A nanobody against a helix-turn-helix transcriptional regulator

The surface this nanobody covers, on a helix-turn-helix transcriptional regulator from Campylobacterales, takes in the first helix, the loop after it, the end of a later helix and the C-terminal tail. Nothing here has been made or tested in the laboratory; the structures and binding effects are all predictions.

Here is the target: MEAYQKIKMIRKILGLSQEEFASKIGMKQRNYSYLENGQYELSYRVLRSIIETYDVNLCWFWYGKGEMFCK

And here is the starting nanobody: QVQLQESGGGLVQAGGSLRLSCAASGNISSDNSMGWYRQAPGKEREFVASIIRTGRTRYADSVKGRFTISRDNAKNTVYLQMNSLKPEDTAVYYCAVLQVIYGGGARLKEYWGQGTQVTVSS

Modelled complex:
Amino acid sequence: MEAYQKIKMIRKILGLSQEEFASKIGMKQRNYSYLENGQYELSYRVLRSIIETYDVNLCWFWYGKGEMFCK
Amino acid sequence: QVQLQESGGGLVQAGGSLRLSCAASGNISSDNSMGWYRQAPGKEREFVASIIRTGRTRYADSVKGRFTISRDNAKNTVYLQMNSLKPEDTAVYYCAVLQVIYGGGARLKEYWGQGTQVTVSS
């Protein structure tokens, strides 16, 4: 599963619109839409912001191990 | 395959309280969201509240401060405490589960309960 697909899955499980999700990481909705659809390269800075803002488990994100979110 | 059983609906006077429960059974992955939606006669189904396994919650603006969602992960059960009820809260309340299905390219799957009637009289 590609990184952009995991990011979309995170957003959907949280029940957030693209605009809501993007605003909390300081991103305009249009740019986030490109990211979520795999049309934009995922930068380290953006990934770090997503992980920190939404408490995403990095082992799940990179290796598929454990649960999607940190405790 | 997930089955959902709502309970706790009923008739209550404005200003009163009700507590809804929804027990999920079947094959539940740990990556899920549990929540409540409602539908009043002649209206579209609308989001009320949701909670993920780690406790992060979301609420519709119309219920913030009056409704509280919680879950018991050991029982796969979600609760909706509804306080300060208003006649406009009258609706059928539906439990919903959204979960990740892994394998063959991960997918999201939605499951819905039968609904429980909540009626708030003035």
């Amino acid at each position: 599963m590609e990184a952009y697909q995991k990011i979309k899955m995170i957003r959907k499980i949280l029940g957030l619109s693209q605009e809501e999700f993007a605003s909390k990481i300081g991103m305009k909705q249009r740019n986030y839409s490109y990211l979520e659809n795999g049309q934009y390269e995922l930068s380290y800075r953006v990934l770090r912001s997503i992980i920190e803002t939404y408490d995403v488990n990095l082992c799940w994100f990179w290796y598929g191990k454990g649960e999607m979110f940190c405790k | 395959q997930v089955q959902l059983q709502e309970s706790g609906g009923g008739l209550v006077q404005a200003g009163g309280s009700l507590r809804l429960s929804c027990a999920a059974s079947g094959n539940i992955s740990s990556d899920n969201s549990m929540g409540w939606y409602r539908q009043a006669p002649g209206k579209e189904r609308e989001f009320v509240a949701s909670i993920i396994r780690t406790g992060r919650t979301r609420y519709a603006d119309s219920v913030k401060g009056r409704f509280t969602i919680s879950r018991d992960n050991a029982k796969n059960t979600v609760y909706l405490q509804m306080n300060s009820l208003k006649p406009e809260d009258t609706a059928v309340y539906y439990c919903a589960v959204l979960q990740v299905i892994y394998g063959g390219g991960a997918r999201l799957k939605e499951y819905w309960g039968q609904g429980t009637q909540v009626t708030v009289s003035s």

Numbering runs sequentially along each chain, with no antibody scheme. We compare each mutant with the working design, the best one so far.

1. We begin with S30I in CDR1, where the binder's serine rests against E67 in the target's tail. This mutant's affinity is estimated to be higher than that of the starting design. Isoleucine touches the same glutamate, and its larger nonpolar surface probably covers that side chain's carbon stem better. S30I enters the working design.

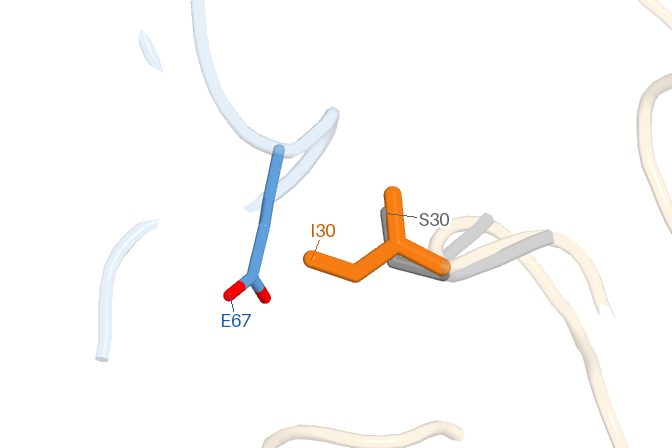
S30I beside target E67, with the old side chain gray, the new one orange and the target blue, as in all the close-ups. Each close-up shows one of several predicted models, with close polar atoms joined by dashes; the text goes by what most predictions agree on, which may be fewer bonds.

2. Now take I30V+D31E+R56E. In CDR1, I30 touches target E67 and D31 hydrogen-bonds to the backbone of target M68. In CDR2, R56 bonds to the backbone of target T53 and lies against Y54, near K24. Under these mutations, predicted affinity drops sharply. No reliable complex emerges. Reversing a charge near target D55 could be costly, but we cannot separate the mutations.

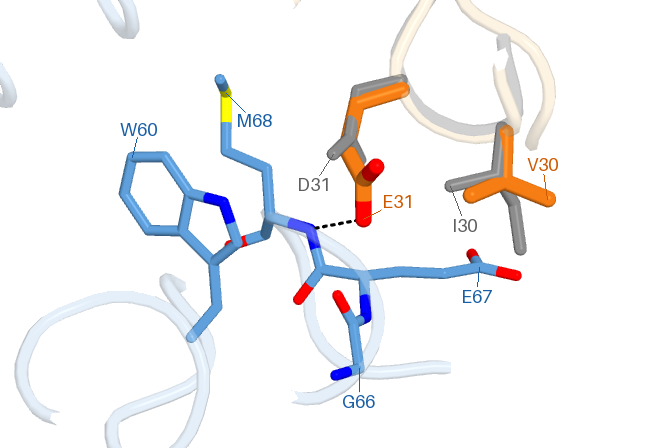
D31E and I30V with target W60, E67 and M68.

3. In N32W+T54G+Q99W, binder N32 and Q99 start out just grazing target I13, while binder T54 leans on F69 and K71 in the tail. Following these changes, the nanobody is predicted to bind much more weakly. Its position becomes uncertain. The tryptophans may crowd the loops, and glycine leaves no side chain to meet the tail.

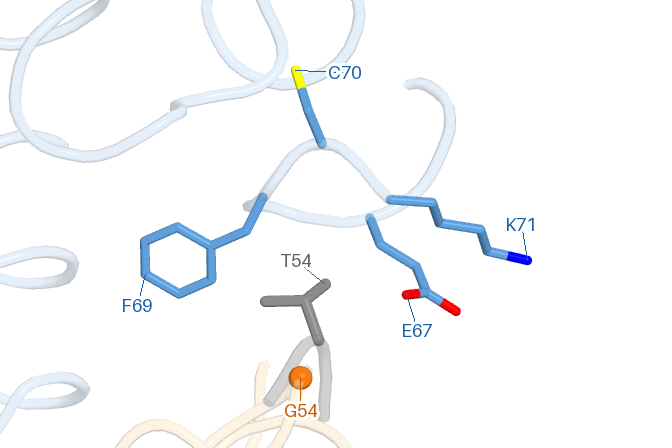
T54G with target E67, F69 and K71.

4. D31Y+R58H+L98D changes every CDR. Binder D31 holds the backbone of target M68, R58 bonds to the backbone of target G15 and touches L16, and L98 sits on target I13. The estimated affinity is far below the working design's. The model finds no convincing placement. A carboxylate against nonpolar I13 is one plausible cause, and histidine's shorter reach is another.

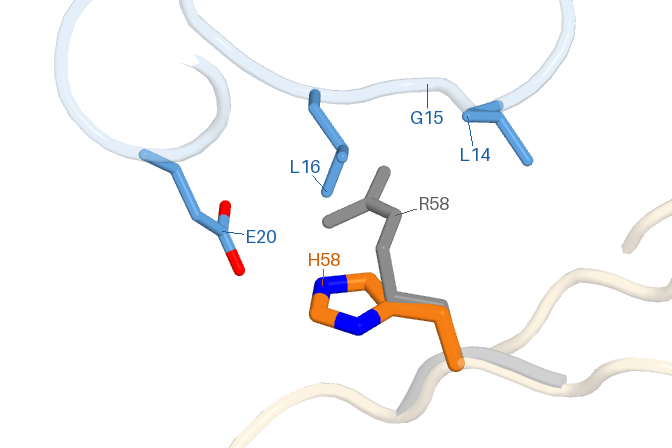
R58H, overlaid on the earlier design's pose, with target L14, G15 and L16.

5. V100N changes a CDR3 valine that nestles against M9 and I13 on the target's first helix. Under this mutation alone, computed affinity falls steeply. The binding geometry is no longer dependable. Asparagine is similar in size but polar, so the likely problem is an amide with no hydrogen-bond partner on a greasy patch.

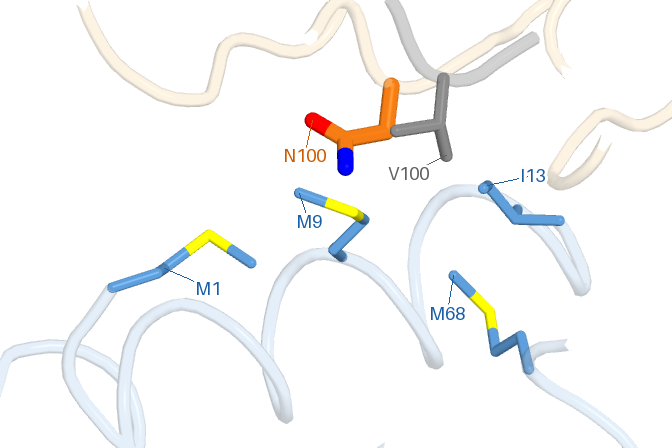
V100N with target M9 and I13.

6. Consider S33A+L98R+E110D. Binder S33 and L98 both touch target I13, and E110 makes no lasting contact. Following these mutations, the nanobody is expected to bind more strongly. A33 and R98 still meet I13, and R98 adds a hydrogen bond to the backbone of target K12. Arginine's long stem and polar tip may suit this spot, though the credit belongs to the set. All three are carried forward.

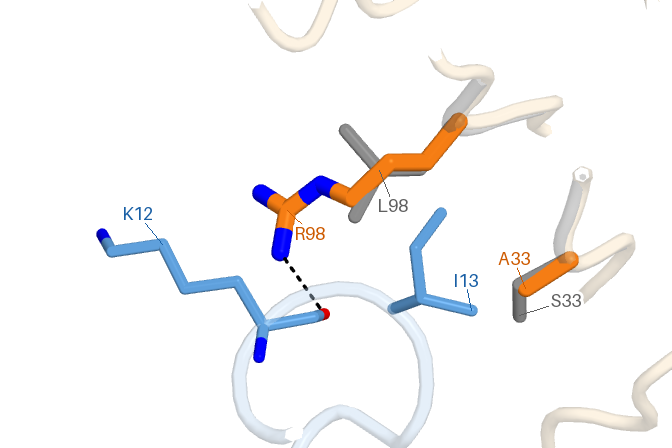
L98R and S33A with target K12 and I13.

7. I30A+R56K+Y102V alters binder I30, on target E67; R56, which engages target T53 and Y54 and forms a salt bridge with D55; and Y102, which hydrogen-bonds to target W60. Affinity is estimated to be much lower than the working design's. A30 keeps its contact, but K56 only brushes the target and V102 has no steady partner. Binder V100 also leaves target I13. The missing polar bonds probably outweigh a new contact between binder A106 and target Q5.

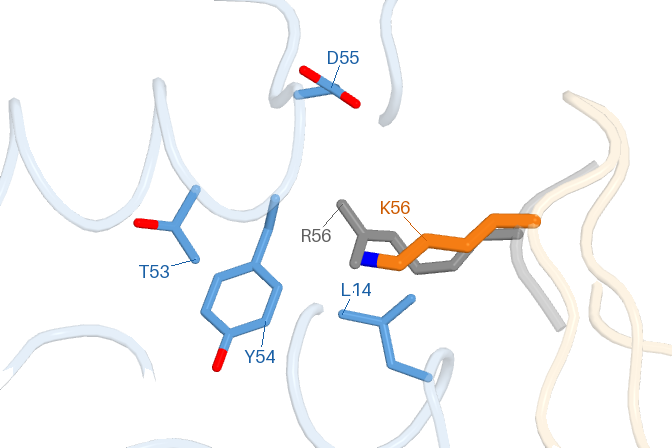
R56K with target T53, Y54 and D55.

8. With R56Y+Q99N+L108E, we revisit binder R56, paired with target D55, and Q99, at the edge of target I13. We also change L108, which covers target M9, K12 and I13. Modelled affinity goes down a long way, and no trustworthy pose remains. Tyrosine cannot form the salt bridge, and glutamate puts charge on a largely nonpolar surface; either could contribute.

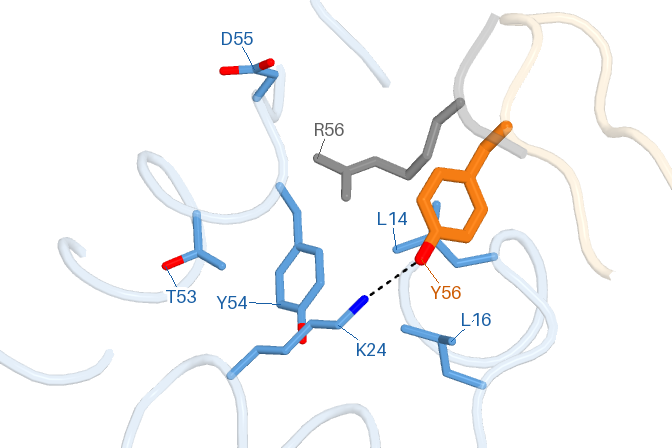
R56Y with target T53, Y54 and D55.

9. I52V trims one carbon from a CDR2 residue that spans target L14 and F69. Following this mutation, predicted binding is much weaker. Valine keeps F69 but loses L14, and a salt bridge gained between binder R58 and target E20 does not compensate. Isoleucine's extra reach apparently matters for joining the first helix to the tail.

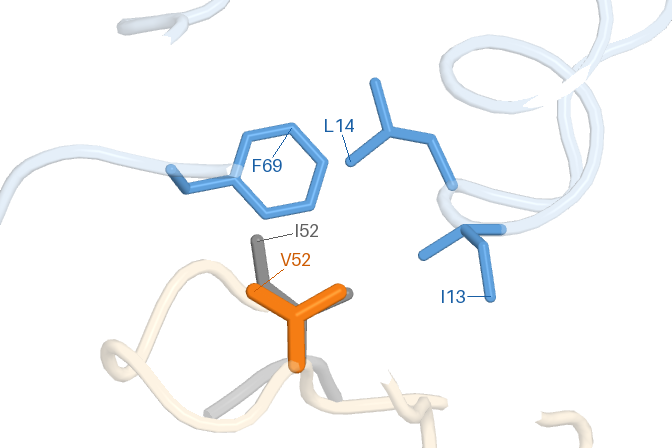
I52V with target I13, L14 and F69.

10. S50T+R56K+R58L stays within CDR2. Binder S50 skims target L14, R56 bonds to target T53 and D55, and R58 bonds to the backbone of target L14 and G15. The estimated affinity is far lower than the working design's. Yet T50 bonds to the L14 backbone, K56 keeps its bonds this time, and framework Y37 and F47 join the interface. L58 packs against target L14, K24 and Y54 without arginine's hydrogen bonds, while binder I52, T54 and V100 each lose a nonpolar partner. Those losses seem to count for more.

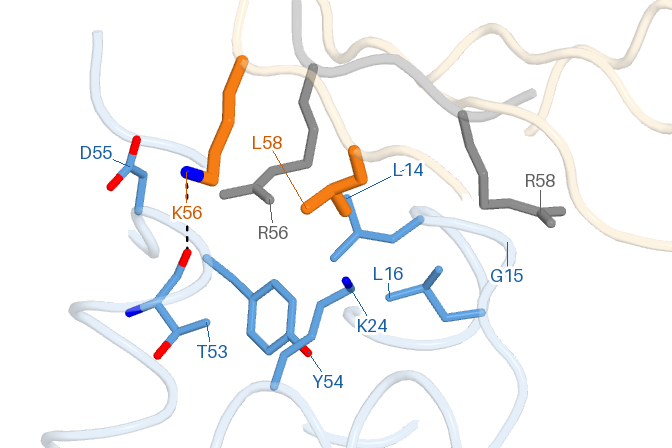
R56K and R58L with target L14, G15, T53 and D55.

11. In I30L+D31N+R98N, binder I30 starts on target E67, D31 bonds to the target's M68 backbone, and R98 bonds to its K12 backbone beside I13. Under this combination, predicted affinity drops heavily. L30 and N31 preserve the tail contacts, but N98 scarcely reaches the helix. Binder V100 loses target I13, and Y102 its bond to target W60, suggesting that CDR3 has loosened.

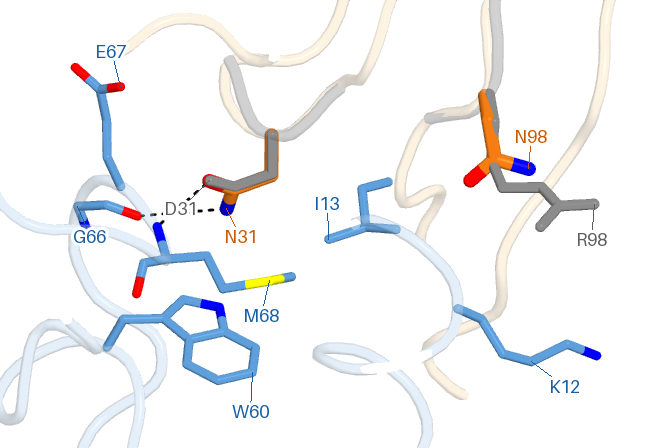
D31N and R98N with target K12, I13, E67 and M68.

12. R53Q+Y102F+A106S changes binder R53, salt-bridged to target E67; Y102, bonded to target W60; and A106, against target M1 and M9. The nanobody is now expected to bind far more weakly. Q53 hardly meets E67, F102 has no steady contact, and S106 keeps only M1. Removing arginine's charge and tyrosine's hydroxyl plausibly explains much of this, though neither is tested alone.

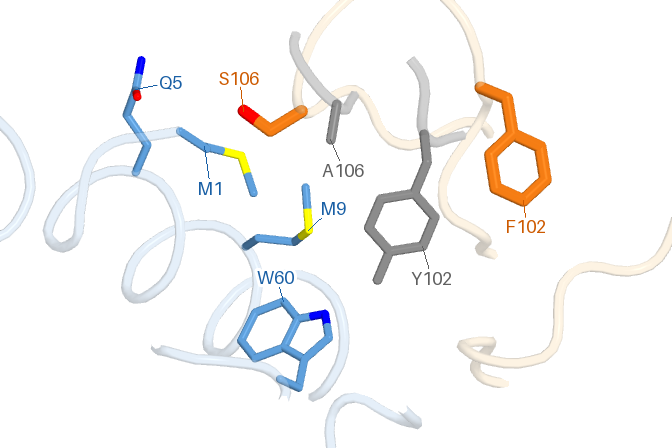
A106S and Y102F with target M1, M9 and W60.

13. Take D31T+I52L+T54R. Binder D31 holds target M68, I52 spans target L14 and F69, and T54 touches target F69 and K71. Estimated affinity lands well below the working design's. T31 keeps its bond, and R54 trades F69 for a salt bridge with target E67 and a backbone bond to C70. But L52 misses L14, as valine did, and binder A33 and V100 leave target I13. The new polar contacts apparently cannot replace that packing.

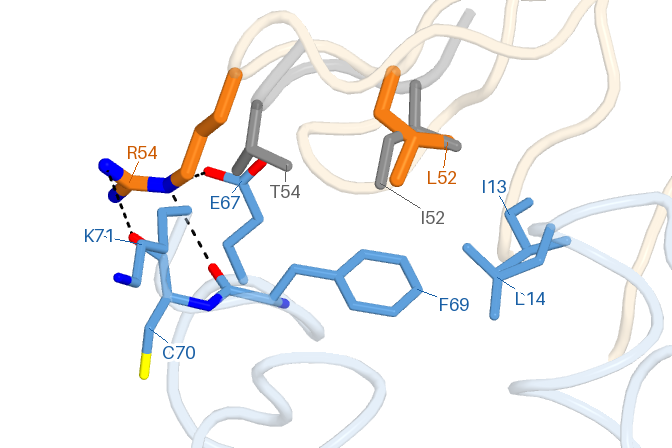
T54R and I52L with target L14, E67, F69 and C70.

14. R58G+V100G+Y102V replaces binder R58, on the target's L14 and G15 backbone; V100, on its M9 and I13; and Y102, bonded to its W60. Under these mutations, computed affinity plunges. The model cannot settle on a complex, probably because the smaller residues give up hydrogen bonds and nonpolar packing together.

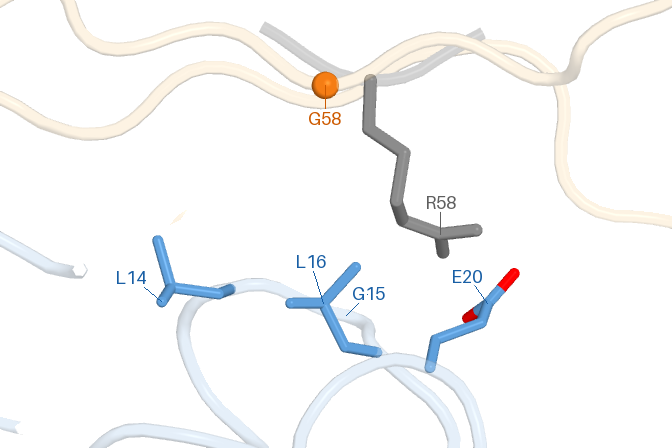
R58G with target L14, G15 and L16.

15. G103E+A106G+K109E lies in CDR3. Binder G103 and K109 have no stable target contact, while A106 touches target M1 and M9. Following these mutations, the nanobody is predicted to bind more strongly. Neither glutamate finds a steady partner and G106 only grazes the methionines, but binder Y102 now packs against target M1. The contacts explain little here; loop shape or overall charge may contribute. All three join the working design.

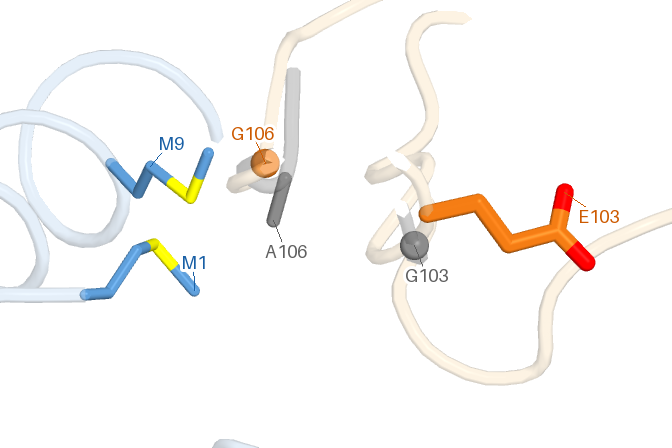
A106G and G103E with target M1 and M9.

16. R58Y changes only the CDR2 arginine that bonds to the backbone of target L14 and G15. This mutant's estimated affinity is much lower than the working design's. Tyrosine lies against target L14 and L16 but makes neither bond, and binder R56 is no longer near the like charge of target K24. Arginine's ability to donate hydrogen bonds to carbonyls at a helix end seems worth more than that packing.

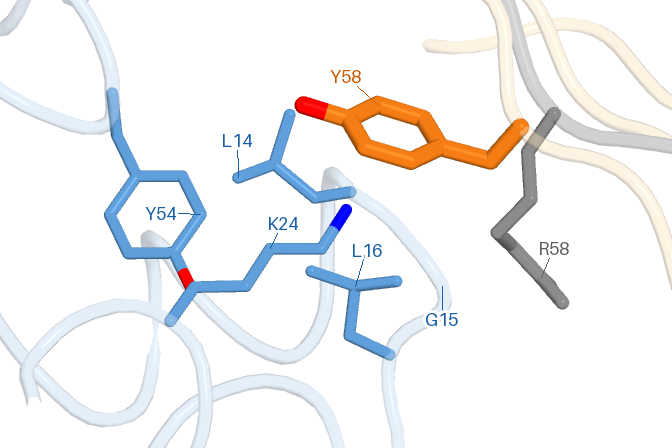
R58Y with target L14, G15 and L16.

17. I30L+R58Y+R107Q combines that mutation with changes at binder I30, on target E67, and R107, which brushes target M9. Predicted affinity goes down sharply. L30 and Q107 keep similar contacts, while Y58 again lacks the backbone bonds. Binder S50 gains one to target L14, but T54 loses target F69 and D31 nears the like-charged target E67. R58Y alone could account for the decline.

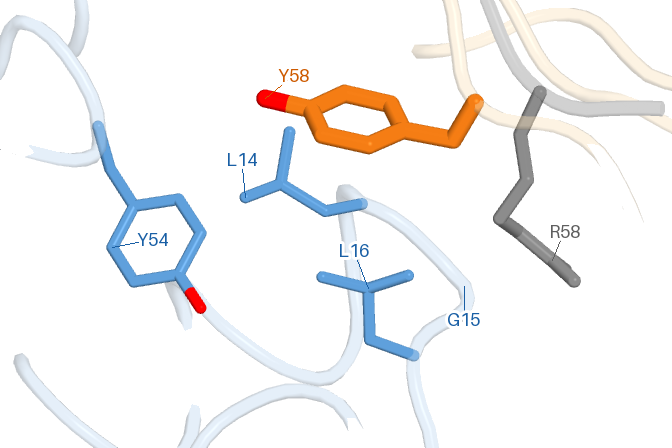
R58Y with target L14, G15, L16 and Y54.

18. In R58K+R98G+L108F, binder R58 and R98 start out bonded to the target backbone around the end of the first helix, and L108 rests on target K12 and I13. Following these changes, modelled binding is far weaker. The pose is too uncertain to read. Lysine may not reproduce arginine's forked bonding, glycine removes a side chain, and phenylalanine may fit poorly.

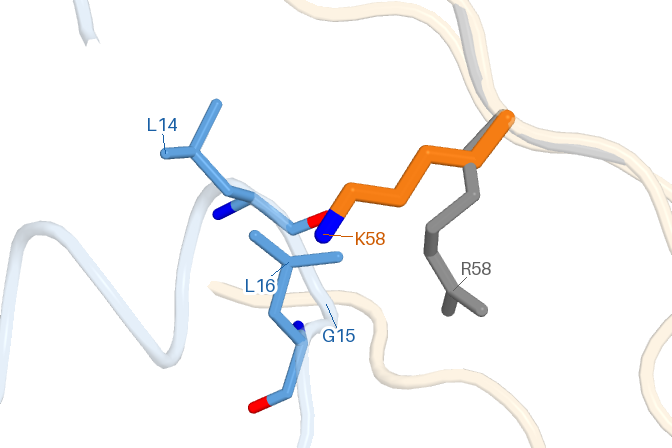
R58K, overlaid on the earlier design's pose, with target L14, G15 and L16.

19. I30E+T54E+G105D changes binder I30, on target E67; T54, on target F69; and G105, which skims target M1. Affinity is estimated to be far lower than the working design's. The new residues keep those neighbors, but E30 now brings negative charge next to E67. That repulsion, and a carboxylate against the F69 ring, are plausible causes.

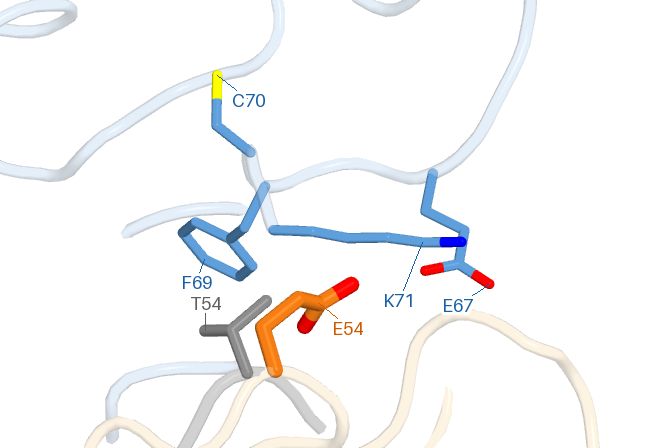
T54E with target E67, F69 and K71.

The best design is mutant 15, which carries S30I+S33A+L98R+G103E+A106G+K109E+E110D. It has a confidently modelled interface and is predicted to bind far better than the start.

Its sequence is: QVQLQESGGGLVQAGGSLRLSCAASGNISIDNAMGWYRQAPGKEREFVASIIRTGRTRYADSVKGRFTISRDNAKNTVYLQMNSLKPEDTAVYYCAVRQVIYEGGGRLEDYWGQGTQVTVSS

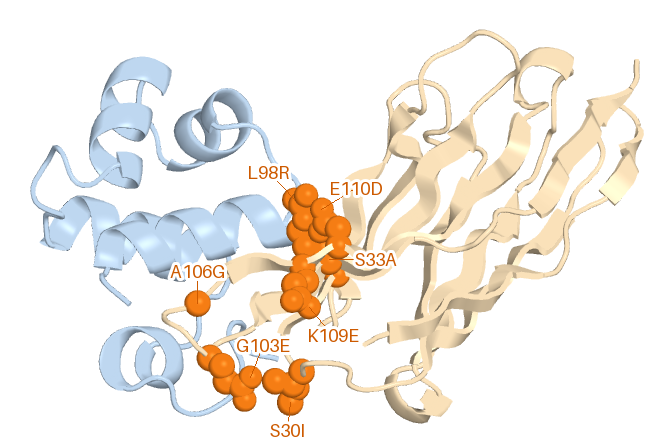
The final complex, with the target pale blue, the binder pale orange and the side chains that differ from the start as orange spheres.

So what does this target want? The predictions favor close nonpolar packing on its M9, I13, L14 and F69. Binder V100 and I52 give the clearest evidence, with A33, T54 and L108 alongside. They also favor isoleucine over serine at binder position 30, against target E67.

Around that patch, they favor hydrogen bonds to the target's backbone, above all from binder R58 to L14 and G15. Support comes only from combined mutations for binder R98 at target K12, the salt bridges from binder R53 and R56 to target E67 and D55, and binder Y102 at target W60. Binder D31 bonds to the target's M68 backbone, though asparagine and threonine can too.

The predictions argue against shortening binder I52, making V100 polar or trading R58's hydrogen bonds for packing. More tentatively, they disfavor acidic side chains facing the target's nonpolar patch or its own carboxylates, while tolerating them at binder positions 103 and 109, which make no steady contact.